Q: The target is the S1 motif domain of exosome complex component Rrp4 from Thermoplasma volcanium.

Target sequence: GDKVIGKIIEVGPSTWTVDINSPYFAMLHMNDTPWRISSGDLKRYLNSGDYVYAKIMSVNEIKESWLTLK

Starting nanobody sequence: QVQLVESGGGLVQAGGSLRLSCAASGFTISTRIMAWYRQAPGKQRELVAAILPDDDLYYADFVKGRFTISRGNAKNTVYLQMNSLSVEDTAVYYCATTPTLILSKRSMYWGQGTQVTVSS

In silico complex, binder last:
Amino acid sequence: GDKVIGKIIEVGPSTWTVDINSPYFAMLHMNDTPWRISSGDLKRYLNSGDYVYAKIMSVNEIKESWLTLK
Amino acid sequence: QVQLVESGGGLVQAGGSLRLSCAASGFTISTRIMAWYRQAPGKQRELVAAILPDDDLYYADFVKGRFTISRGNAKNTVYLQMNSLSVEDTAVYYCATTPTLILSKRSMYWGQGTQVTVSS
Repeated sequence: GDKVIGKIIEVGPSTWTVDINSPYFAMLHMNDTPWRISSGDLKRYLNSGDYVYAKIMSVNEIKESWLTLK
Repeated sequence: QVQLVESGGGLVQAGGSLRLSCAASGFTISTRIMAWYRQAPGKQRELVAAILPDDDLYYADFVKGRFTISRGNAKNTVYLQMNSLSVEDTAVYYCATTPTLILSKRSMYWGQGTQVTVSS
């Protein structure tokens, strides 16, 4: 788990797309946050343009990083 | 009570340097994310640099190696050394901190800001 600062660039129903200064975007799932979030309610917690300090949980074979705030 | 007090702003010619300071009270700066933001007239407040508890550093792309964030733990103070300043760096600079992992305007504690004005 390396730690990164990322910028929220897109807010989906259950995931955020995060720019971590990498050629590939990262993903943050609502379940990997310290909050109890209903699907579709993600903007109330993090919106486009917000930054987060997150850990990288995994990187898949196509270089997509999955993040956690836990 | 968390308080942040910025200083060191002023008028400087393009190409010049300034060192901003942010004195913190109510918490120990080595235990939190510390950040500098800036806001130019008519623009949104934007993240400039951050230093994390483990001393990892973040710089916005527009910094281009010209600024250095650091902290003096003995003085509980965060610094922003700004070199090679241009007119585009003119803004109010804010020191900010969060007890969380979220660096959003709502989640941050803010200082009062210090004006940096770069003349051509």

A: Every structure and binding outcome here is predicted, and none is measured.

Q: The first round is D55G, numbering each chain sequentially. The binder's Asp55, in CDR2, has no steady contact with the target. Can I order this mutation without worrying about losing binding?

A: Yes, predicted binding holds steady. Gly55 makes no lasting contact either, and the neighboring Asp54 loses its hydrogen bond to target Tyr53 at no apparent cost. The starting design remains the best so far.

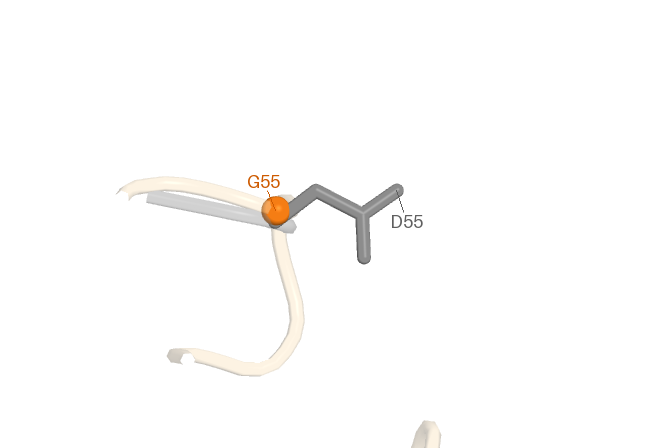
Close-up of D55G, with the old side chain gray and the new orange; target residues, blue elsewhere, are too distant to be drawn. Dashes in these pictures mark polar contacts in a single prediction; the text follows the consensus of the predictions, so the two can differ.

Q: In CDR2, Tyr58 rests against target Ile5. In CDR3, Leu103 lies against target Tyr51 and Val52 and shares a backbone hydrogen bond with Tyr51. How would you classify the effect of Y58I with L103V?

A: Unchanged, by prediction, so neither is kept. The variant cannot be placed reliably on the target, which leaves it unclear whether the smaller side chains preserve those contacts.

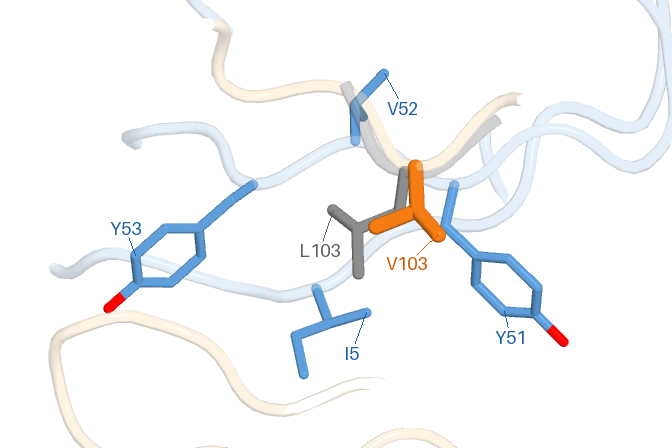
L103V beside target Ile5, Tyr51, Val52 and Tyr53.

Q: True or false: L103Y, replacing that same leucine against target Tyr51 and Val52, would outperform the best design so far.

A: False, it is predicted to underperform. Its binding geometry is uncertain, but a bulky, rigid ring may fit poorly where the two backbones pair.

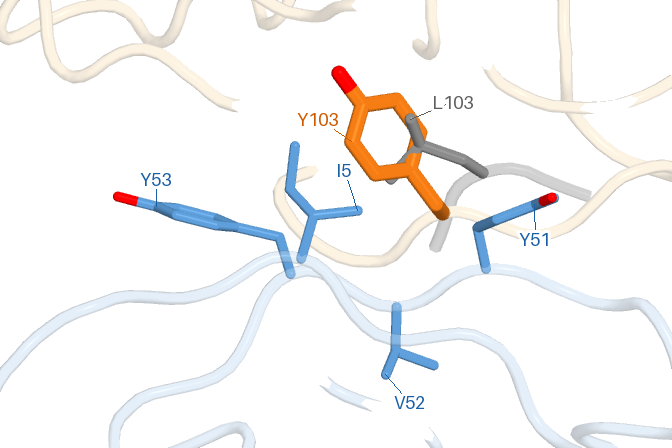
L103Y beside target Ile5, Tyr51, Val52 and Tyr53.

Q: Ser104 in CDR3 sits against target Asp50. Can I order S104H without losing binding?

A: No, binding is expected to drop. No dependable arrangement emerges for the complex. Histidine can hydrogen-bond to a carboxylate, but its ring may be the wrong shape for this spot.

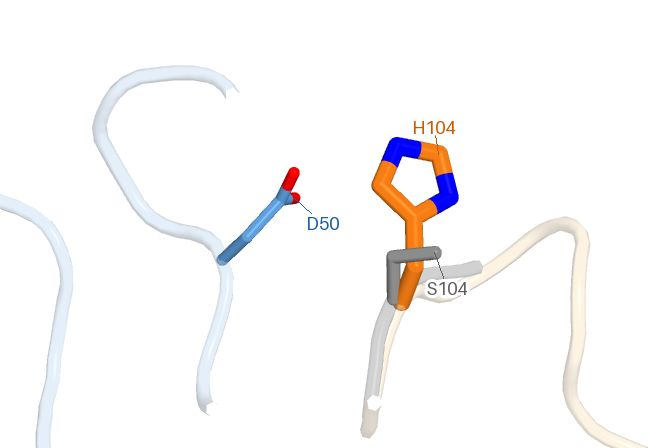
S104H next to target Asp50.

Q: Asp54 in CDR2 hydrogen-bonds to target Tyr53. Is binding increased, decreased or unchanged by D54L?

A: Unchanged in the prediction, so Asp54 stays. The new contacts are uncertain, but a leucine side chain cannot form that bond, which suggests the bond is dispensable in this design.

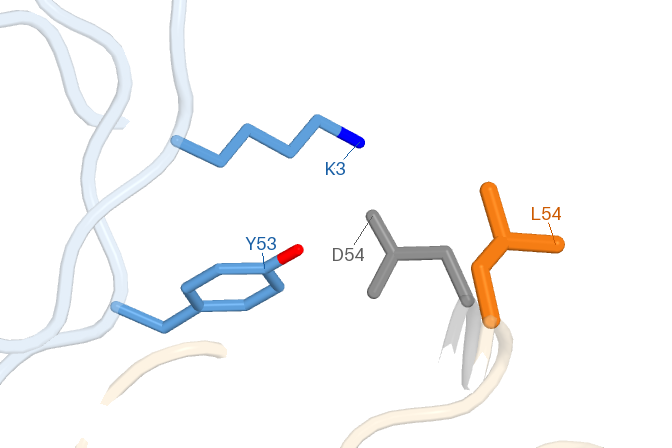
D54L near target Lys3 and Tyr53.

Q: In CDR3, Ile102 touches target Trp35 and Leu46, while Ser104 touches target Asp50. True or false: I102V with S104N would beat the best design so far.

A: True, it is predicted to bind better, and both mutations carry forward. Val102 keeps the contacts with Trp35 and Leu46, while Asn104 stays against Asp50 and adds a hydrogen bond to it. An amide donor suits that carboxylate and may explain the gain, although neither mutation is tested alone.

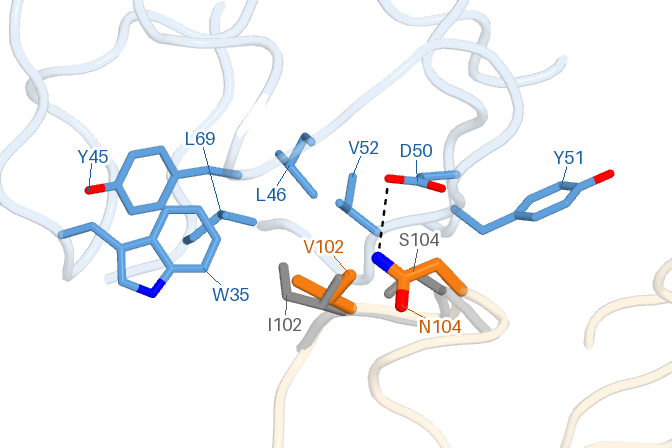
I102V and S104N among target Trp35, Tyr45, Leu46, Asp50, Tyr51, Val52 and Leu69.

Q: Can I safely order N104L, replacing the asparagine now bonded to target Asp50?

A: No, predicted binding falls sharply, and the binder has no clear placement. Leucine is close to asparagine in size but its side chain donates no hydrogen bond, so it probably crowds a charged group without compensating it.

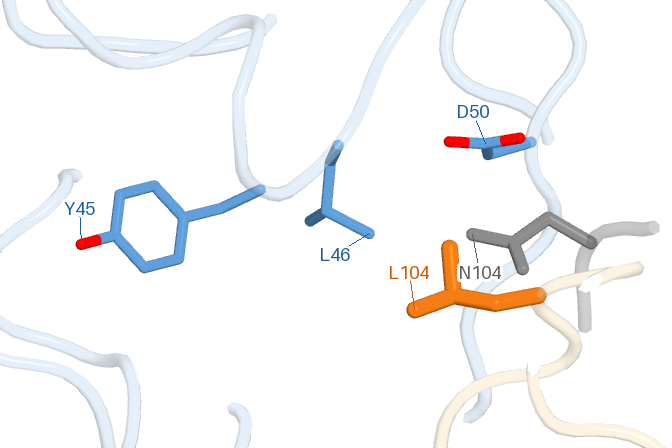
N104L near target Tyr45, Leu46 and Asp50.

Q: The binder's Val102 contacts target Trp35 and Leu46, and its Leu103 contacts target Tyr51 and Val52. How would you classify V102Y with L103D?

A: Predicted binding is greatly decreased, with no trustworthy geometry. Tyrosine may be too large at 102, and aspartate would bring a charge onto a largely nonpolar surface. Either or both could be responsible.

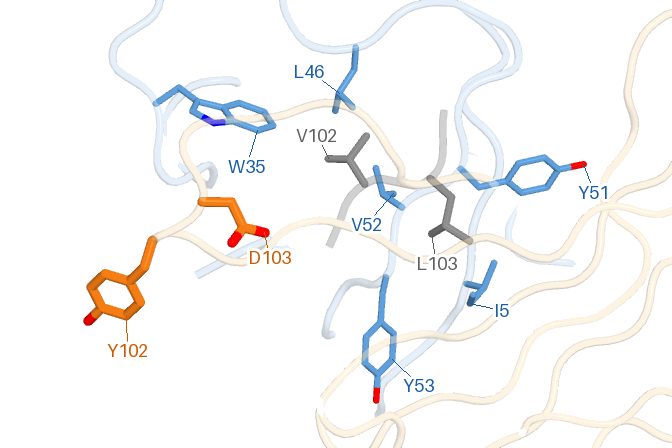
V102Y and L103D laid onto the earlier design's pose, with target Ile5, Trp35, Leu46, Tyr51, Val52 and Tyr53.

Q: True or false: L103K alone, changing the leucine against target Tyr51 and Val52, would outperform the best design so far.

A: False, it is expected to do far worse. Its contacts cannot be read reliably. Lysine has a hydrocarbon stem, but drawing its charged tip out of water and onto this patch is probably costly.

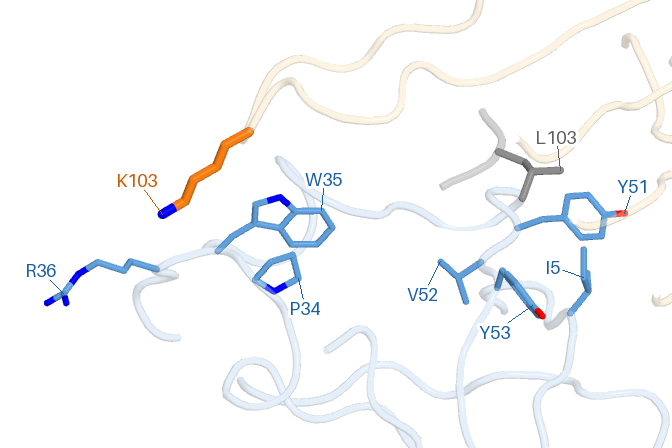
L103K laid onto the earlier design's pose, with target residues including Ile5, Trp35, Arg36, Tyr51 and Val52.

Q: The binder's Val102 nestles against target Trp35 and Leu46. Can I order V102T without worrying about binding?

A: No, a large drop is predicted, and the bound arrangement becomes uncertain. Threonine has nearly the shape of valine, with a hydroxyl in place of a methyl group. That points to polarity as the problem: these two target residues seem to need a nonpolar partner.

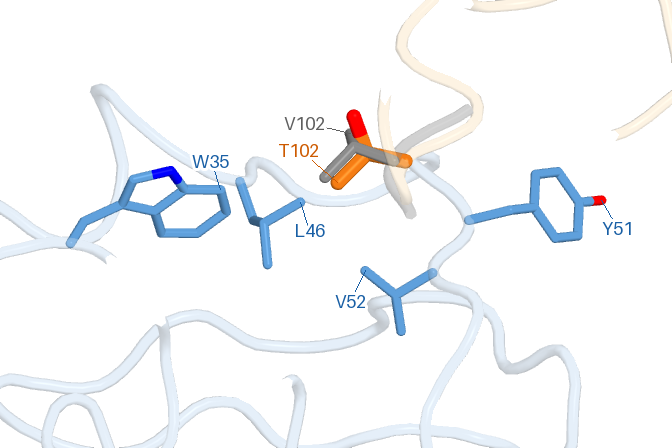
V102T beside target Trp35, Leu46, Tyr51 and Val52.

Q: Leu101 in CDR3 touches target Tyr53 and Leu69, and its backbone hydrogen-bonds to that of Tyr53. Does L101W increase binding, decrease it or leave it unchanged?

A: It decreases predicted binding. Trp101 keeps both the backbone bond and the contact with Tyr53, but loses Leu69. The broad indole apparently cannot settle against both target residues as leucine does.

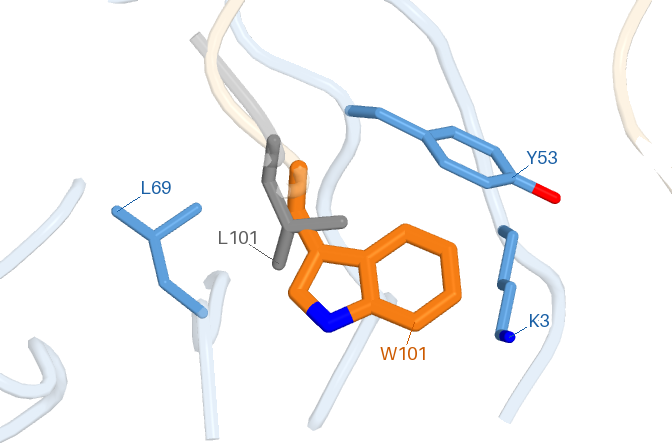
L101W near target Lys3, Tyr53 and Leu69.

Q: The next round pairs V102Y, at the contact with target Trp35 and Leu46, with L103K, at target Tyr51 and Val52. True or false: this would beat the best design so far.

A: False, the prediction is far worse and offers no reliable placement. L103K already causes a large loss alone, so this says little about Tyr102 except that it fails to rescue the lysine.

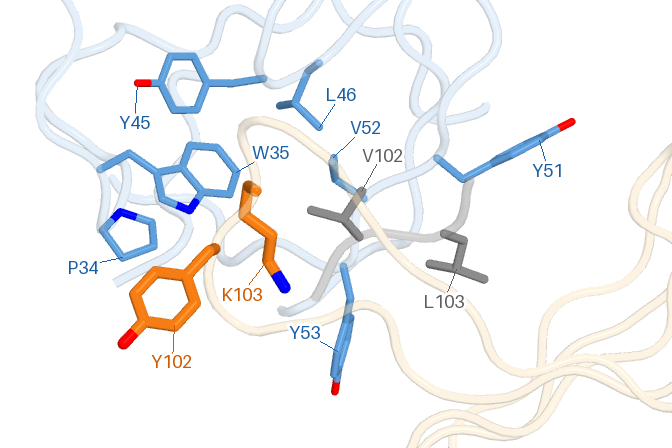
V102Y and L103K laid onto the earlier design's pose, with target residues including Trp35, Leu46, Tyr51 and Val52.

Q: Can I order L101F with L103W and keep binding? The binder's Leu101 meets target Tyr53 and Leu69, and its Leu103 meets target Tyr51 and Val52.

A: No, expect a steep loss. The new contacts are unresolved, and the two effects cannot be separated. Still, L101W and L103Y each fare worse too, suggesting that aromatic bulk fits poorly along this target strand.

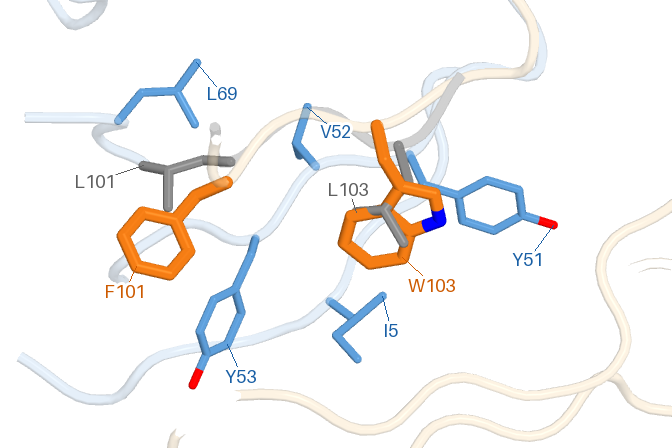
L101F and L103W beside target Ile5, Tyr51, Val52, Tyr53 and Leu69.

Q: Leu52 in CDR2 leans on target Ile5 and Tyr53. How would you classify the effect of L52P?

A: Predicted binding is greatly increased, making this the best design so far. Pro52 touches the same two residues, and the binder's Tyr58 gains a contact with target Tyr51. Proline restricts the backbone, so together with the adjacent Pro53 it may hold CDR2 in a shape that suits this surface.

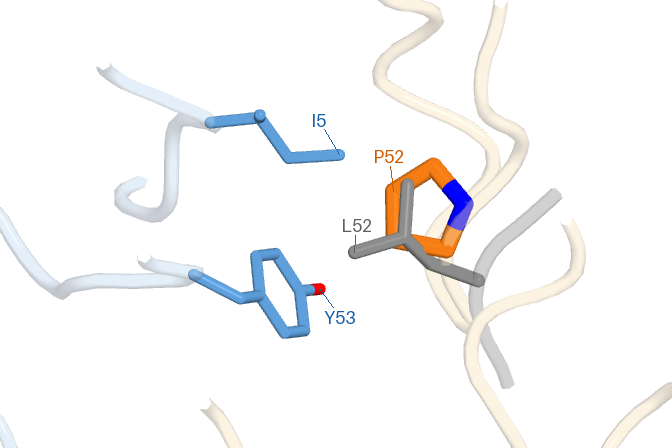
L52P against target Ile5 and Tyr53.

Q: Asp56 in CDR2 only grazes target Lys3 and Val4. True or false: adding D56Q would outperform the best design so far.

A: True, it is predicted to improve binding, and it is kept. Gln56 brushes target Lys3 and Ile5, while the binder's Asp54 now rests against target Tyr53 as well as bonding to it. Removing one of three consecutive negative charges may let the loop settle, since glutamine's own faint contacts explain little.

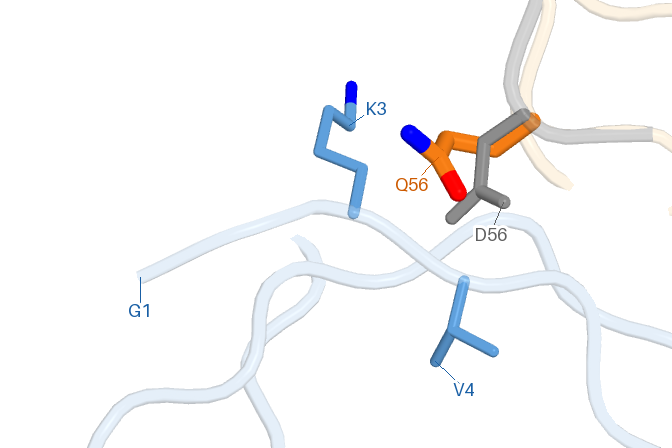
D56Q near target Gly1, Lys3 and Val4.

Q: With the binder's Asp54 both touching and hydrogen-bonding to target Tyr53, can I order D54V without losing binding?

A: Yes, modelled binding stays about level, though the mutation is not carried forward. Val54 only skims target Gly1 and Tyr53. The binder's Asp55 takes over the hydrogen bond to Tyr53 and contacts both it and target Lys3, which probably offsets the loss.

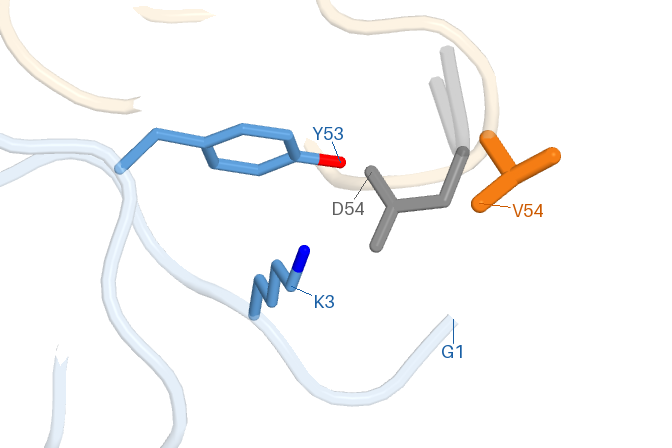
D54V near target Gly1, Lys3 and Tyr53.

Q: In CDR2, Ala50 lightly touches target Ile5, and Asp54 bonds to target Tyr53. Is binding increased, decreased or unchanged by A50Y with D54F?

A: Greatly decreased, by prediction, with no dependable view of the contacts. Since position 54 tolerates leucine and valine in other rounds, crowding by tyrosine at 50 is plausible, but the phenylalanine could also be at fault.

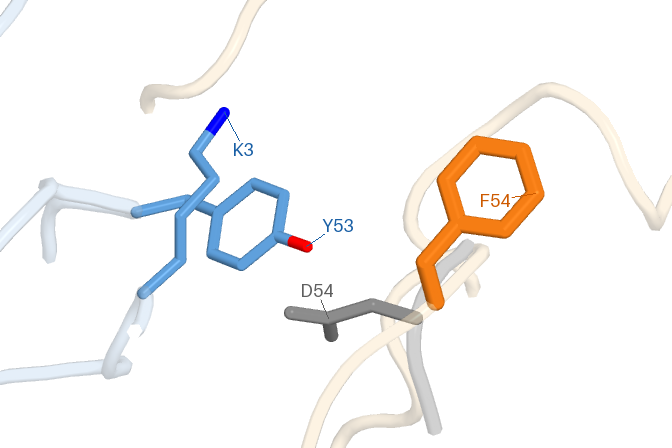
D54F laid onto the earlier design's pose, near target Lys3 and Tyr53.

Q: True or false: D54A, replacing that same aspartate against target Tyr53, would outperform the best design so far.

A: False, it is predicted to underperform. Ala54 scarcely reaches Tyr53, and unlike in the valine variant, no neighbor picks up the interaction. Losing both the bond and the close contact without compensation probably explains the drop.

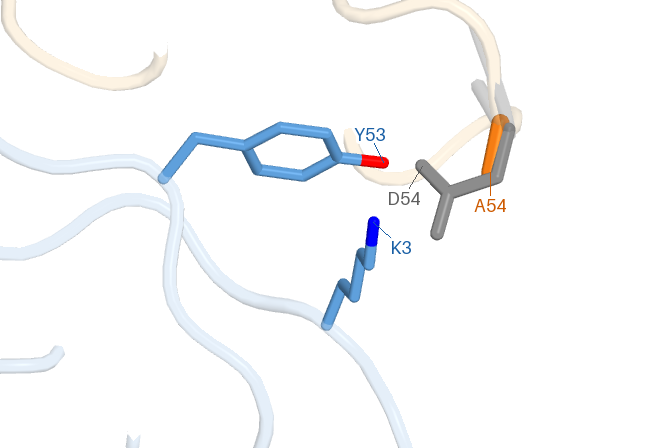
D54A near target Lys3 and Tyr53.

Q: Which design ranks best overall?

A: The one carrying L52P, D56Q, I102V and S104N. It is predicted to bind far better than the start, and its interface is modelled with confidence.

Final sequence: QVQLVESGGGLVQAGGSLRLSCAASGFTISTRIMAWYRQAPGKQRELVAAIPPDDQLYYADFVKGRFTISRGNAKNTVYLQMNSLSVEDTAVYYCATTPTLVLNKRSMYWGQGTQVTVSS

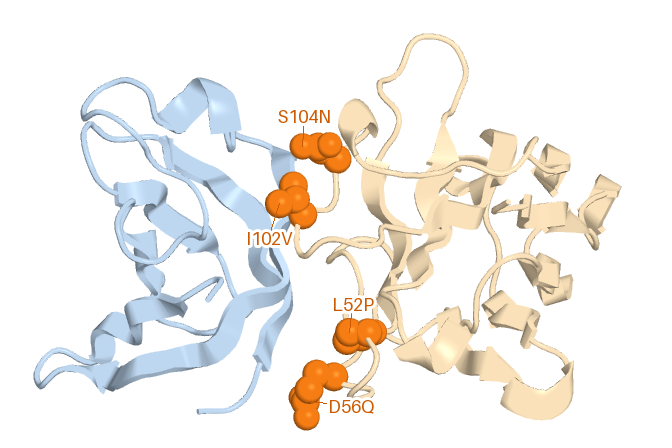
The whole final complex, with the target pale blue, the binder pale orange and the side chains that differ from the start as orange spheres.

Q: What does this target want from a binder?

A: The predictions favor a CDR3 that pairs with the target's strand, through backbone hydrogen bonds from binder positions 101 and 103 to target Tyr53 and Tyr51. Leucine suits both positions. Between them, position 102 needs a nonpolar branched side chain, valine or isoleucine, against target Trp35 and Leu46. At 104, a compact polar residue such as asparagine suits target Asp50.

In CDR2, they favor Pro52 against target Ile5 and Tyr53, glutamine over aspartate at 56, and an aspartate within reach of target Tyr53. The binder's Ile33 and Pro53 also cover that tyrosine, while its Leu47 and Tyr58 cover target Tyr51.

They disfavor aromatic bulk at binder positions 101 and 103, charge at 103, a polar group at 102, histidine or leucine at 104, alanine at 54, and the pairing of A50Y with D54F.